# Side-chain preferences at a nanobody interface with PqqD

A helical phenylalanine lies at the heart of the site studied here on coenzyme PQQ synthesis protein D (PqqD) from Paenibacillus. With nearby leucines it forms a hydrophobic patch, bordered by an exposed strand and by polar helix residues.

Target sequence: MTNPIVSTAYRRAANAEAFEVEGQWVIMHADQYTITKLNEVGGLIWSKLGEEQTSEALVGAILDQYEITEPEAERDVDAFLTQLLQLGLIEYAG

Starting nanobody (VHH) sequence: DVQLVESGGGLVQPGGSLRLSCAASGRGVSSYAMGWFRQAPGKEREFIGAISSTGFLVYYALSEKGRFTISRDNSKNTLYLQMNSLRPEDTAVYYCAALRRAPMLPSDIQYWGQGTLVTVSS

Predicted starting complex, target first:
């Protein structure tokens, strides 16, 4: 009832290089001349994206670890994935 | 309509630090990614970095990496730029910006602040 069209899968982009430094993920994209740093929640999602993940699976991971409502988790995960796509750090799988 | 007001600019000696603030207000302001740009006299407006609406990620232009830190406090609708190890070439007007969902391009900026002047001089 709450997950009809969120089955799209995502994965890390092949040309994104990521390192965990002092407990924080840092991601470099060769083509953009930028460096991206993730907070704790962003880092959890990025860790899961080491394998293909649907947005639904990522929302579930957030709900398991953080005390937020499902609508908040869905909104935050969607916004984050959209921003990662726009930065070229992830791509659609499939 | 989102309004952005920068503060914290001023005169600082080389090697010094400054923290800039950007007070944001208006409908839907918490849903915007926010960022900093700067413009030195006679130069194009330069991207510094931006932070996502949730704060889950922050990204920086490589040219300024390591010296500047961007953060936000959504409970206060405030964006910050911490600048360390300042150099004379950092002298510029610093602008707060609210970004549409597409990061980094000037054409993606929906709202600009009026700017705050930072002068780095001995």
């Amino acid at each position: 009832m709450t997950n009809p069209i969120v089955s799209t899968a995502y994965r890390r982009a092949a040309n994104a290089e990521a390192f965990e430094v002092e407990g924080q993920w840092v991601i470099m994209h060769a083509d953009q001349y930028t460096i991206t740093k993730l907070n704790e929640v962003g880092g959890l999602i990025w860790s899961k994206l080491g394998e293909e993940q649907t947005s639904e699976a990522l929302v579930g991971a957030i709900l398991d670890q953080y005390e937020i409502t499902e609508p908040e988790a869905e909104r935050d995960v969607d916004a984050f994935l959209t921003q990662l796509l726009q930065l070229g750090l992830i791509e659609y799988a499939g | 309509d989102v309004q952005l007001v920068e503060s914290g600019g001023g005169l600082v000696q080389p090697g010094g630090s400054l923290r800039l603030s950007c007070a944001a207000s208006g409908r839907g302001v918490s849903s915007y990614a926010m960022g900093w740009f700067r413009q030195a006299p006679g130069k194009e407006r330069e991207f510094i970095g931006a932070i996502s609406s949730t704060g889950f990620l922050v990204y920086y232009a490589l040219s300024e990496k390591g010296r500047f830190t961007i953060s936000r406090d959504n409970s206060k609708n405030t964006l910050y730029l911490q600048m360390n190890s300042l150099r004379p070439e950092d002298t510029a007007v610093y602008y707060c910006a609210a970004l549409r969902r597409a990061p980094m391009l000037p054409s993606d900026i929906q709202y600009w602040g009026q700017g705050t002047l930072v002068t780095v001089s001995s």

All structures and effects on binding are computed, not measured. Numbering is sequential along each chain and follows no antibody scheme.

In the starting design, binder Phe56, Val58, Tyr60 and Leu62 form backbone hydrogen bonds with target Asn39, Lys37, Ile35 and Tyr33, respectively. This pairing places the CDR2 side chains Phe56 and Leu57 against the central phenylalanine, target Phe80, while CDR3 reaches target Gln86, Leu87 and Thr34. Each design below is made from, and compared with, the best so far, called the working design.

## The CDR3 edge and the CDR2 strand

The likely effect of P103S is that binding gets much weaker. Binder Pro103 rests against target Gln86 and Leu87, whereas the serine variant cannot be placed reliably on the target. Proline restricts the backbone and offers a nonpolar ring, and either property may support CDR3 in this sequence context.

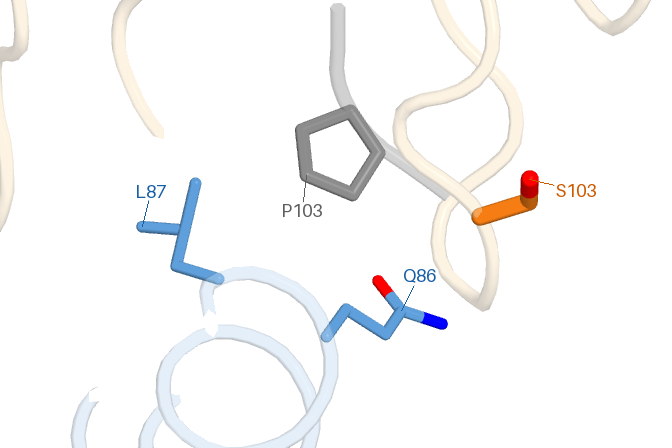
P103S is overlaid on the earlier pose, with the old side chain gray, the new one orange, and target Gln86 and Leu87 blue. Each close-up shows one of several predicted models, with close polar atoms joined by dashes; only those that persist from model to model count as bonds in the text.

With S53A/F56R, predicted binding drops sharply. Binder Ser53 only grazes target Gln83, but binder Phe56 lies among target Asn39, Val41, Gly42, Asp76 and Phe80. No dependable complex emerges for the variant. A flexible, charged arginine plausibly suits this partly hydrophobic pocket poorly, although the two mutations are not separated.

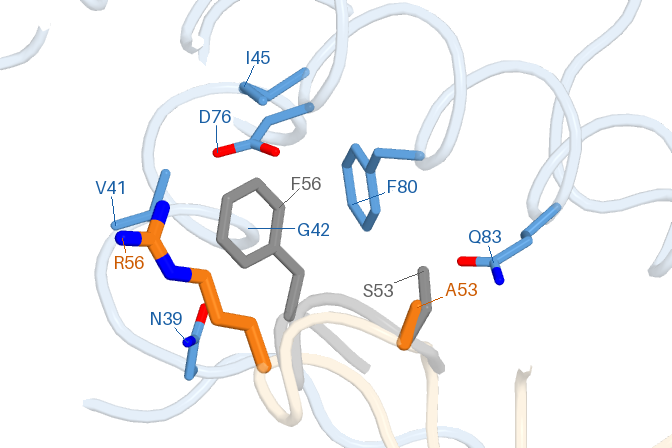
S53A/F56R is overlaid on the earlier pose near target Asn39, Val41, Asp76, Phe80 and Gln83.

The set F56Y/V58T/P103S falls far behind the working design in the predictions. It alters the binder's pocket ring, its valine against target Lys37 and its CDR3 proline, and leaves the binding mode uncertain. Since P103S alone has a similar effect, little can be concluded about the other two mutations.

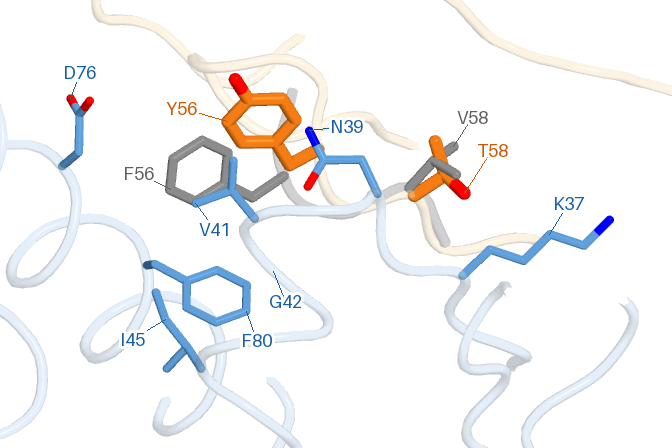
F56Y and V58T are overlaid on the earlier pose beside target Lys37, Asn39, Asp76 and Phe80.

S53G/R101Y is expected to make binding neither stronger nor weaker. Binder Gly53 remains as marginal to target Gln83 as the serine it replaces. Binder Arg101 makes a backbone hydrogen bond to target Gln86, and Tyr101 lies against that residue instead. Neither original side chain appears essential here, and the starting sequence remains the working design.

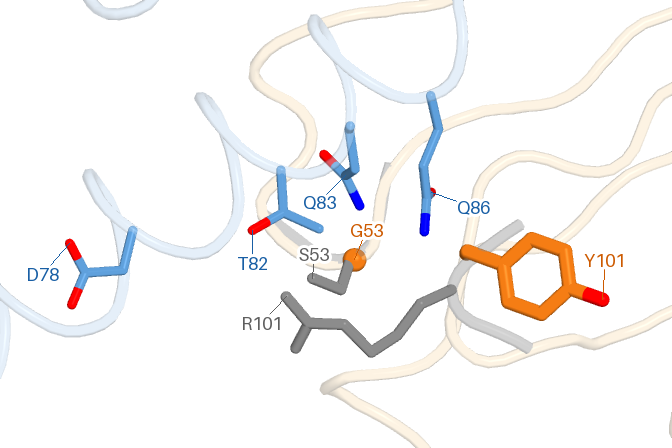
S53G/R101Y is shown with target Asp78, Thr82, Gln83 and Gln86.

When T54L/L57S is tried, modelled binding falls steeply. Binder Thr54 contacts target Asp76, while binder Leu57 nestles among target Thr36, Leu38, Phe80, Leu84 and Leu87. The variant has no trustworthy placement. A small, polar serine would leave that hydrophobic hollow underfilled, which is a plausible cause, though T54L may contribute.

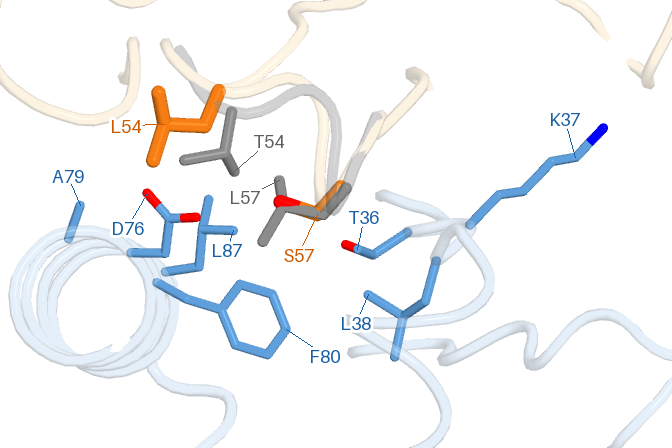
T54L/L57S is shown with target Thr36, Leu38, Asp76, Phe80 and Leu87.

Y59F underperforms the working design by a wide computed margin. Binder Tyr59 leans on target Thr36 and Leu87, and removing only its hydroxyl leaves the complex poorly defined. The polar group may matter, but the tyrosine shows no hydrogen bond to the target, so the contacts do not explain the loss.

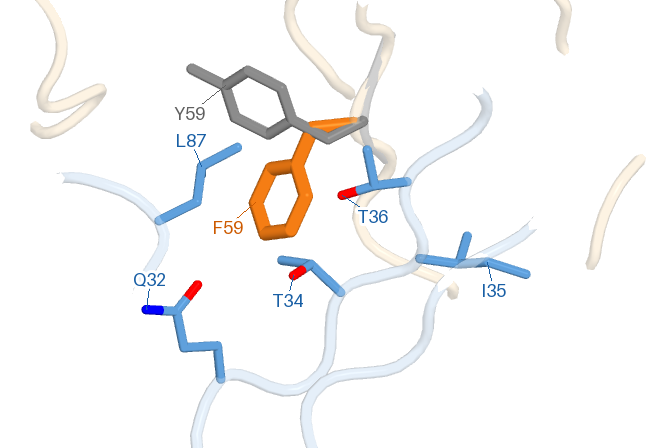
Y59F is overlaid on the earlier pose near target Thr34, Ile35, Thr36 and Leu87.

The predicted effect of T54K/F56V is much weaker binding. The nanobody adopts a different pose: its residue 54 leaves target Asp76 and just brushes Asp31, while its residue 56 gives up the pocket and the backbone pairing with target Asn39 to meet target Tyr33. Valine may be too small to anchor the original arrangement, although the lysine could also play a part.

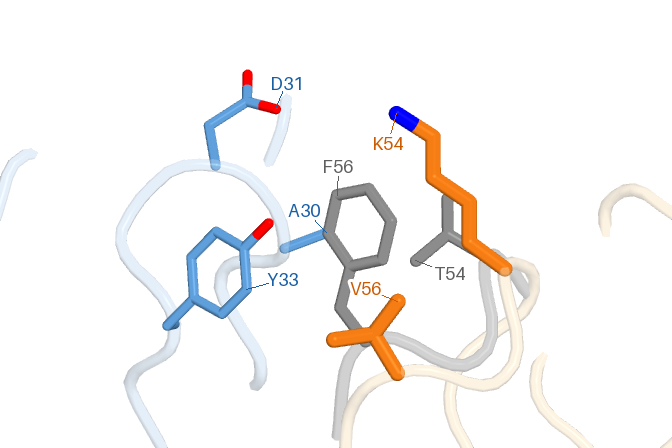
T54K/F56V is shown near target Ala30, Asp31 and Tyr33, with the old binder overlaid on the new pose.

## The helix face and the adjoining pocket

On introducing S52R, binding drops substantially in the model. Binder Ser52 sits at the limit of contact with target Gln83, and the arginine variant finds no convincing orientation. The space facing the helix may be too narrow for such a long side chain.

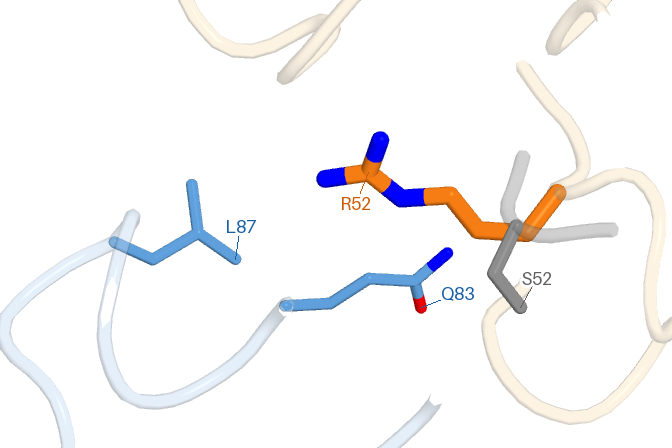
S52R is shown with target Gln83 and Leu87.

A33S outperforms the working design in the predictions. In CDR1, binder Ala33 scarcely reaches target Gln83, whereas Ser33 forms a hydrogen bond with it, and binder Leu57 also gains contact with that glutamine. A hydroxyl probably helps by giving the amide a partner while adding little bulk. A33S is carried forward.

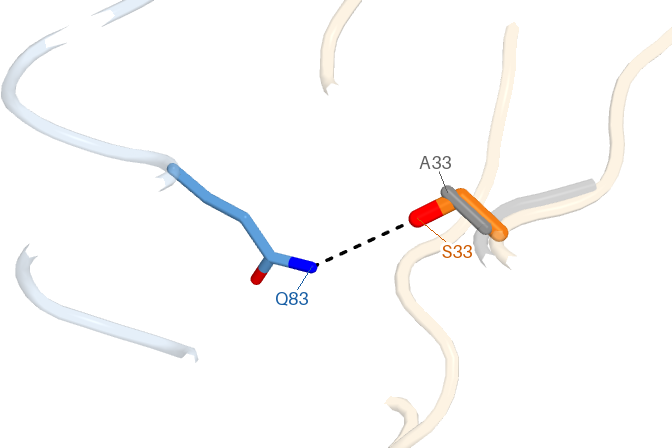
A33S is shown with target Gln83.

The likely result of T54R/F56Y/V58L is a large loss of binding. Binder Arg54 adds a salt bridge to target Asp76, and binder Tyr56 hydrogen bonds to the same aspartate but lacks the contact with target Ile45 that Phe56 has in the working design. Binder Leu58 meets target Lys37 much as valine does. These contacts do not account for so large a loss, and they show that added polar bonds need not improve a design.

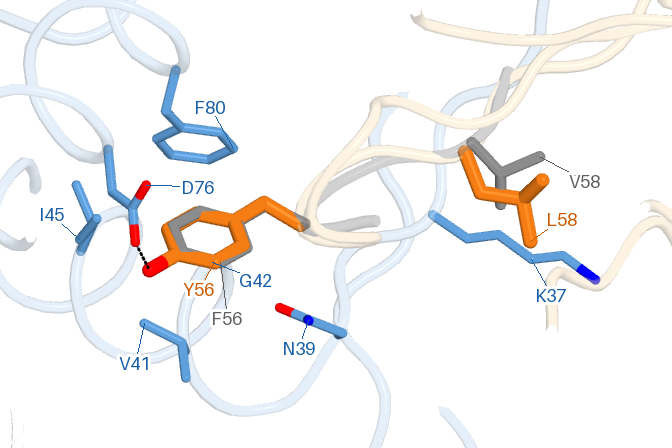
F56Y and V58L are shown with target Lys37, Ile45, Asp76 and Phe80.

With S53Y/F56L/R101F, computed binding declines severely. Binder Tyr53 reaches target Ala79, and binder Phe101 keeps the arginine's contact with target Gln86. Binder Leu56 retains its backbone pairing but no longer fits against target Asn39 or Ile45, and binder Leu57 loses target Gln83. Poorer filling of the pocket is one reasonable explanation among these simultaneous changes.

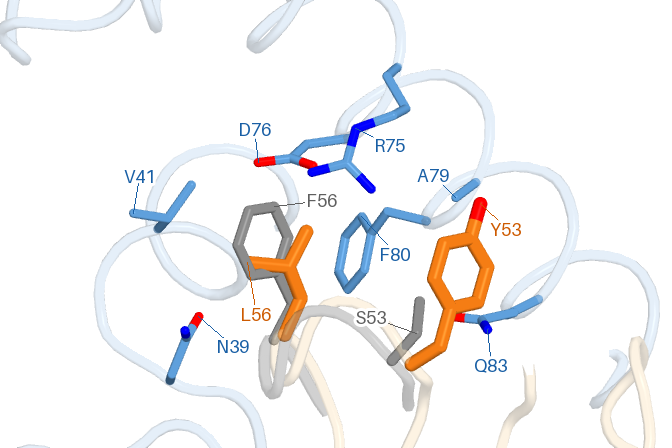
S53Y and F56L are shown with target Asn39, Val41, Ala79, Phe80 and Gln83.

The pair S52A/V58T ranks above the working design in predicted binding. Binder Ala52 settles against target Gln83, binder Ser53 and Thr54 both gain hydrogen bonds to it, and Thr54 shifts from target Asp76 to Ala79. Binder Thr58 keeps only the backbone bond to target Lys37, while binder Leu57 and Met104 lose contact with target Gln83 and Thr34, respectively. The closer fit of the CDR2 turn around the glutamine seems to outweigh these losses, although neither mutation is tested alone. Both enter the working design.

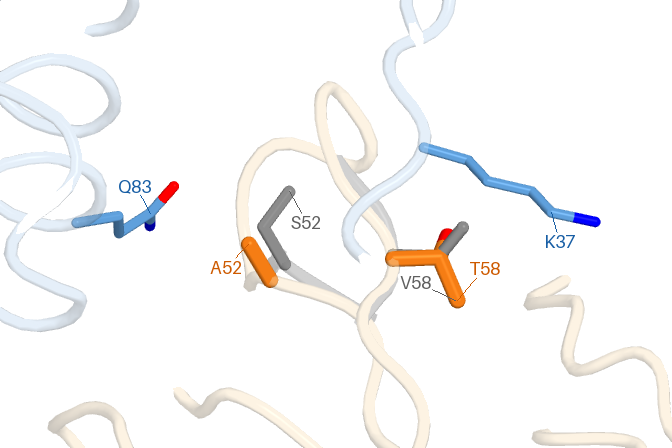
S52A/V58T is shown with target Lys37 and Gln83.

## The paired strand and its flanking loops

S53Y/Y59N/R101N is expected to weaken binding. Binder Tyr53 exchanges the serine's hydrogen bond to target Gln83 for contact with Ala79, and binder Ala52 also loses the glutamine. Binder Asn59 still touches target Leu87 and hydrogen bonds to Thr36 and the Ile35 backbone. In CDR3, residue 101 stays peripheral, Pro103 gains target Gln86 and Ala102 loses target Leu87. The new strand bonds may fail to compensate for a looser hold on the helix.

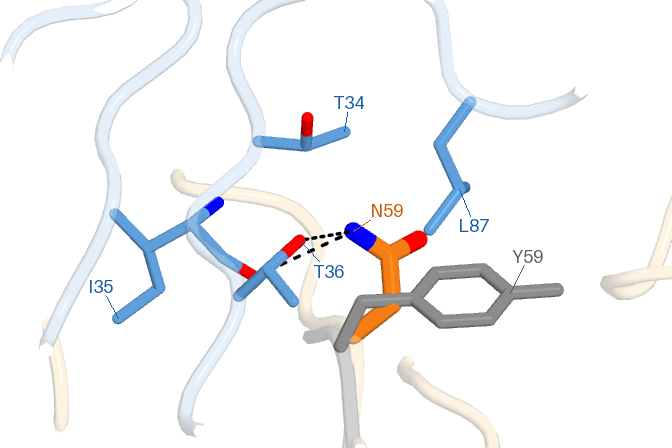
Y59N is shown with target Thr34, Ile35, Thr36 and Leu87.

When M34L/T58V is tried, modelled binding drops. Binder Val58 recovers side-chain contact with target Lys37, but binder Leu57 loses target Leu84. Binder residue 34 has no persistent contact with the target as either methionine or leucine, so any effect it has is presumably indirect. The pair is not retained.

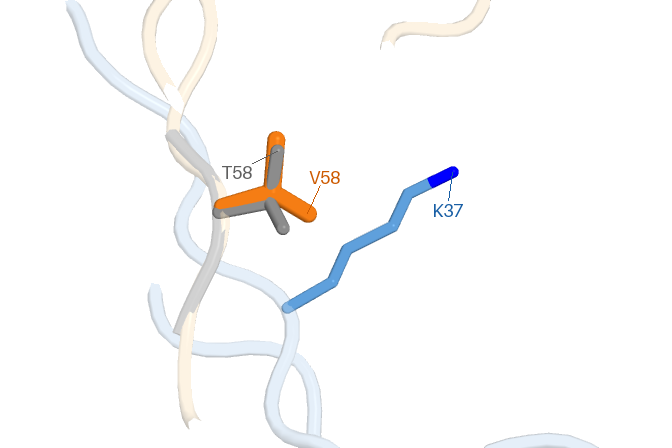
T58V is shown with target Lys37.

The set T58V/P103S/I109V surpasses the working design in the predictions. Binder Val58 again lies against target Lys37, and binder Leu57 again loses target Leu84, but now gains Leu38. Binder Thr54 and Ala102 also close against target Gln83. Binder Val109, like the isoleucine before it, stays away from the interface.

Binder Pro103 only skims target Gln86 and Leu87 before this change, and Ser103 is similarly peripheral, which may explain why a mutation so costly in the starting design is tolerated here. T58V appears in both this design and the preceding one, so its companions evidently matter. All three mutations are carried forward.

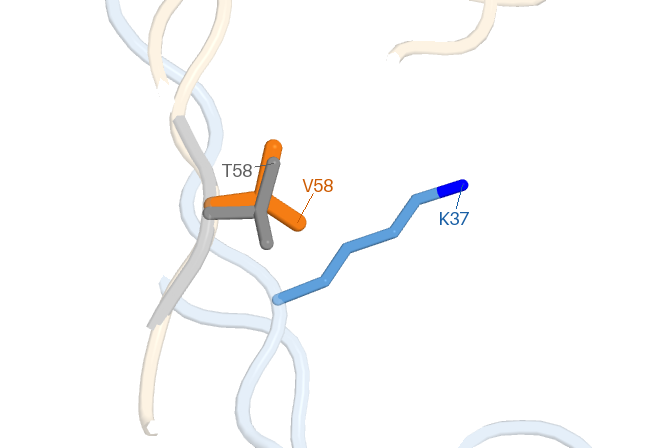
T58V is shown beside target Lys37.

The likely effect of F56I/L57I/R101F is that binding becomes far weaker. Binder Ile56 keeps target Asn39 and Phe80 but loses Val41 and Asp76, and the backbone bond from binder Gly55 to target Asn39 disappears. Binder Ile57 trades target Thr36 for Gln83 and Leu84, while binder Phe101 remains on target Gln86. Adjacent β-branched residues may fit this surface less well than the ring and leucine, though their individual effects are unresolved.

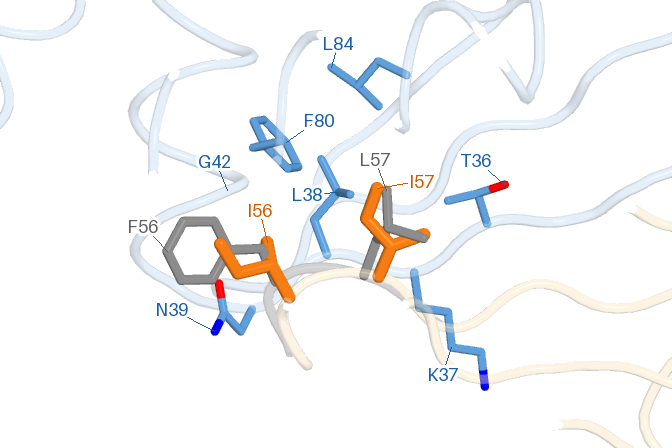
F56I and L57I are shown with target Thr36, Leu38, Asn39, Phe80 and Leu84.

With F56Y/V58T/M104T, predicted binding holds steady. Binder Tyr56 preserves the pocket contacts, adds target Gly42 and hydrogen bonds to Asp76, and binder Leu57 regains target Leu84. Conversely, binder Thr58 loses side-chain contact with target Lys37, and binder Thr104 hardly reaches target Thr34, where methionine covers both Gln32 and Thr34. Gains and losses may cancel. Tyrosine can evidently be accommodated at binder position 56, but the working design is unchanged.

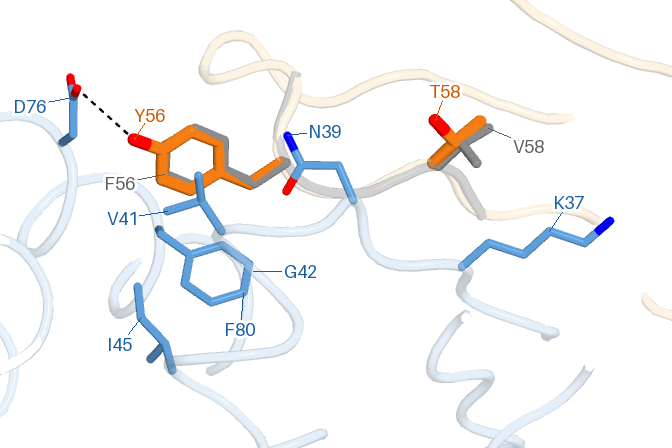
F56Y and V58T are shown with target Lys37, Gly42, Asp76 and Phe80.

## The interface as a whole

The best design of the series carries A33S/S52A/P103S/I109V relative to the start. Its interface is modelled with confidence, and its predicted binding is far better than that of the starting design.

Final sequence: DVQLVESGGGLVQPGGSLRLSCAASGRGVSSYSMGWFRQAPGKEREFIGAIASTGFLVYYALSEKGRFTISRDNSKNTLYLQMNSLRPEDTAVYYCAALRRASMLPSDVQYWGQGTLVTVSS

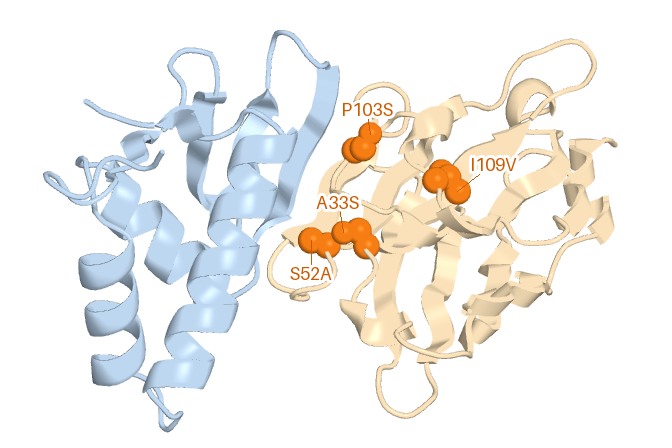
The final complex is shown with the target pale blue, the binder pale orange, and side chains that differ from the start as orange spheres.

The predictions favor a binder that pairs its backbone with the target from Tyr33 to Asn39 and covers target Phe80 with an aromatic ring at binder position 56 and leucine at 57. Every design with a nonaromatic residue at 56, or a replacement at 57, fares much worse, although each carries other mutations. Binder position 59 favors tyrosine over phenylalanine, while 58 accepts valine or threonine beside target Lys37.

On the helix, the favored designs surround target Gln83 with small binder side chains: alanine at 52 for close contact, and hydroxyl groups at 33, 53 and 54 as potential hydrogen-bond partners. Arginine at 52 is disfavored, as are the designs with tyrosine at 53. CDR3 covers target Gln86 and Leu87 with more latitude, although giving up its proline depends on context. Overall, the predictions argue against crowding the glutamine, underfilling the hydrophobic patch, or relying on extra polar bonds to target Asp76 to improve binding.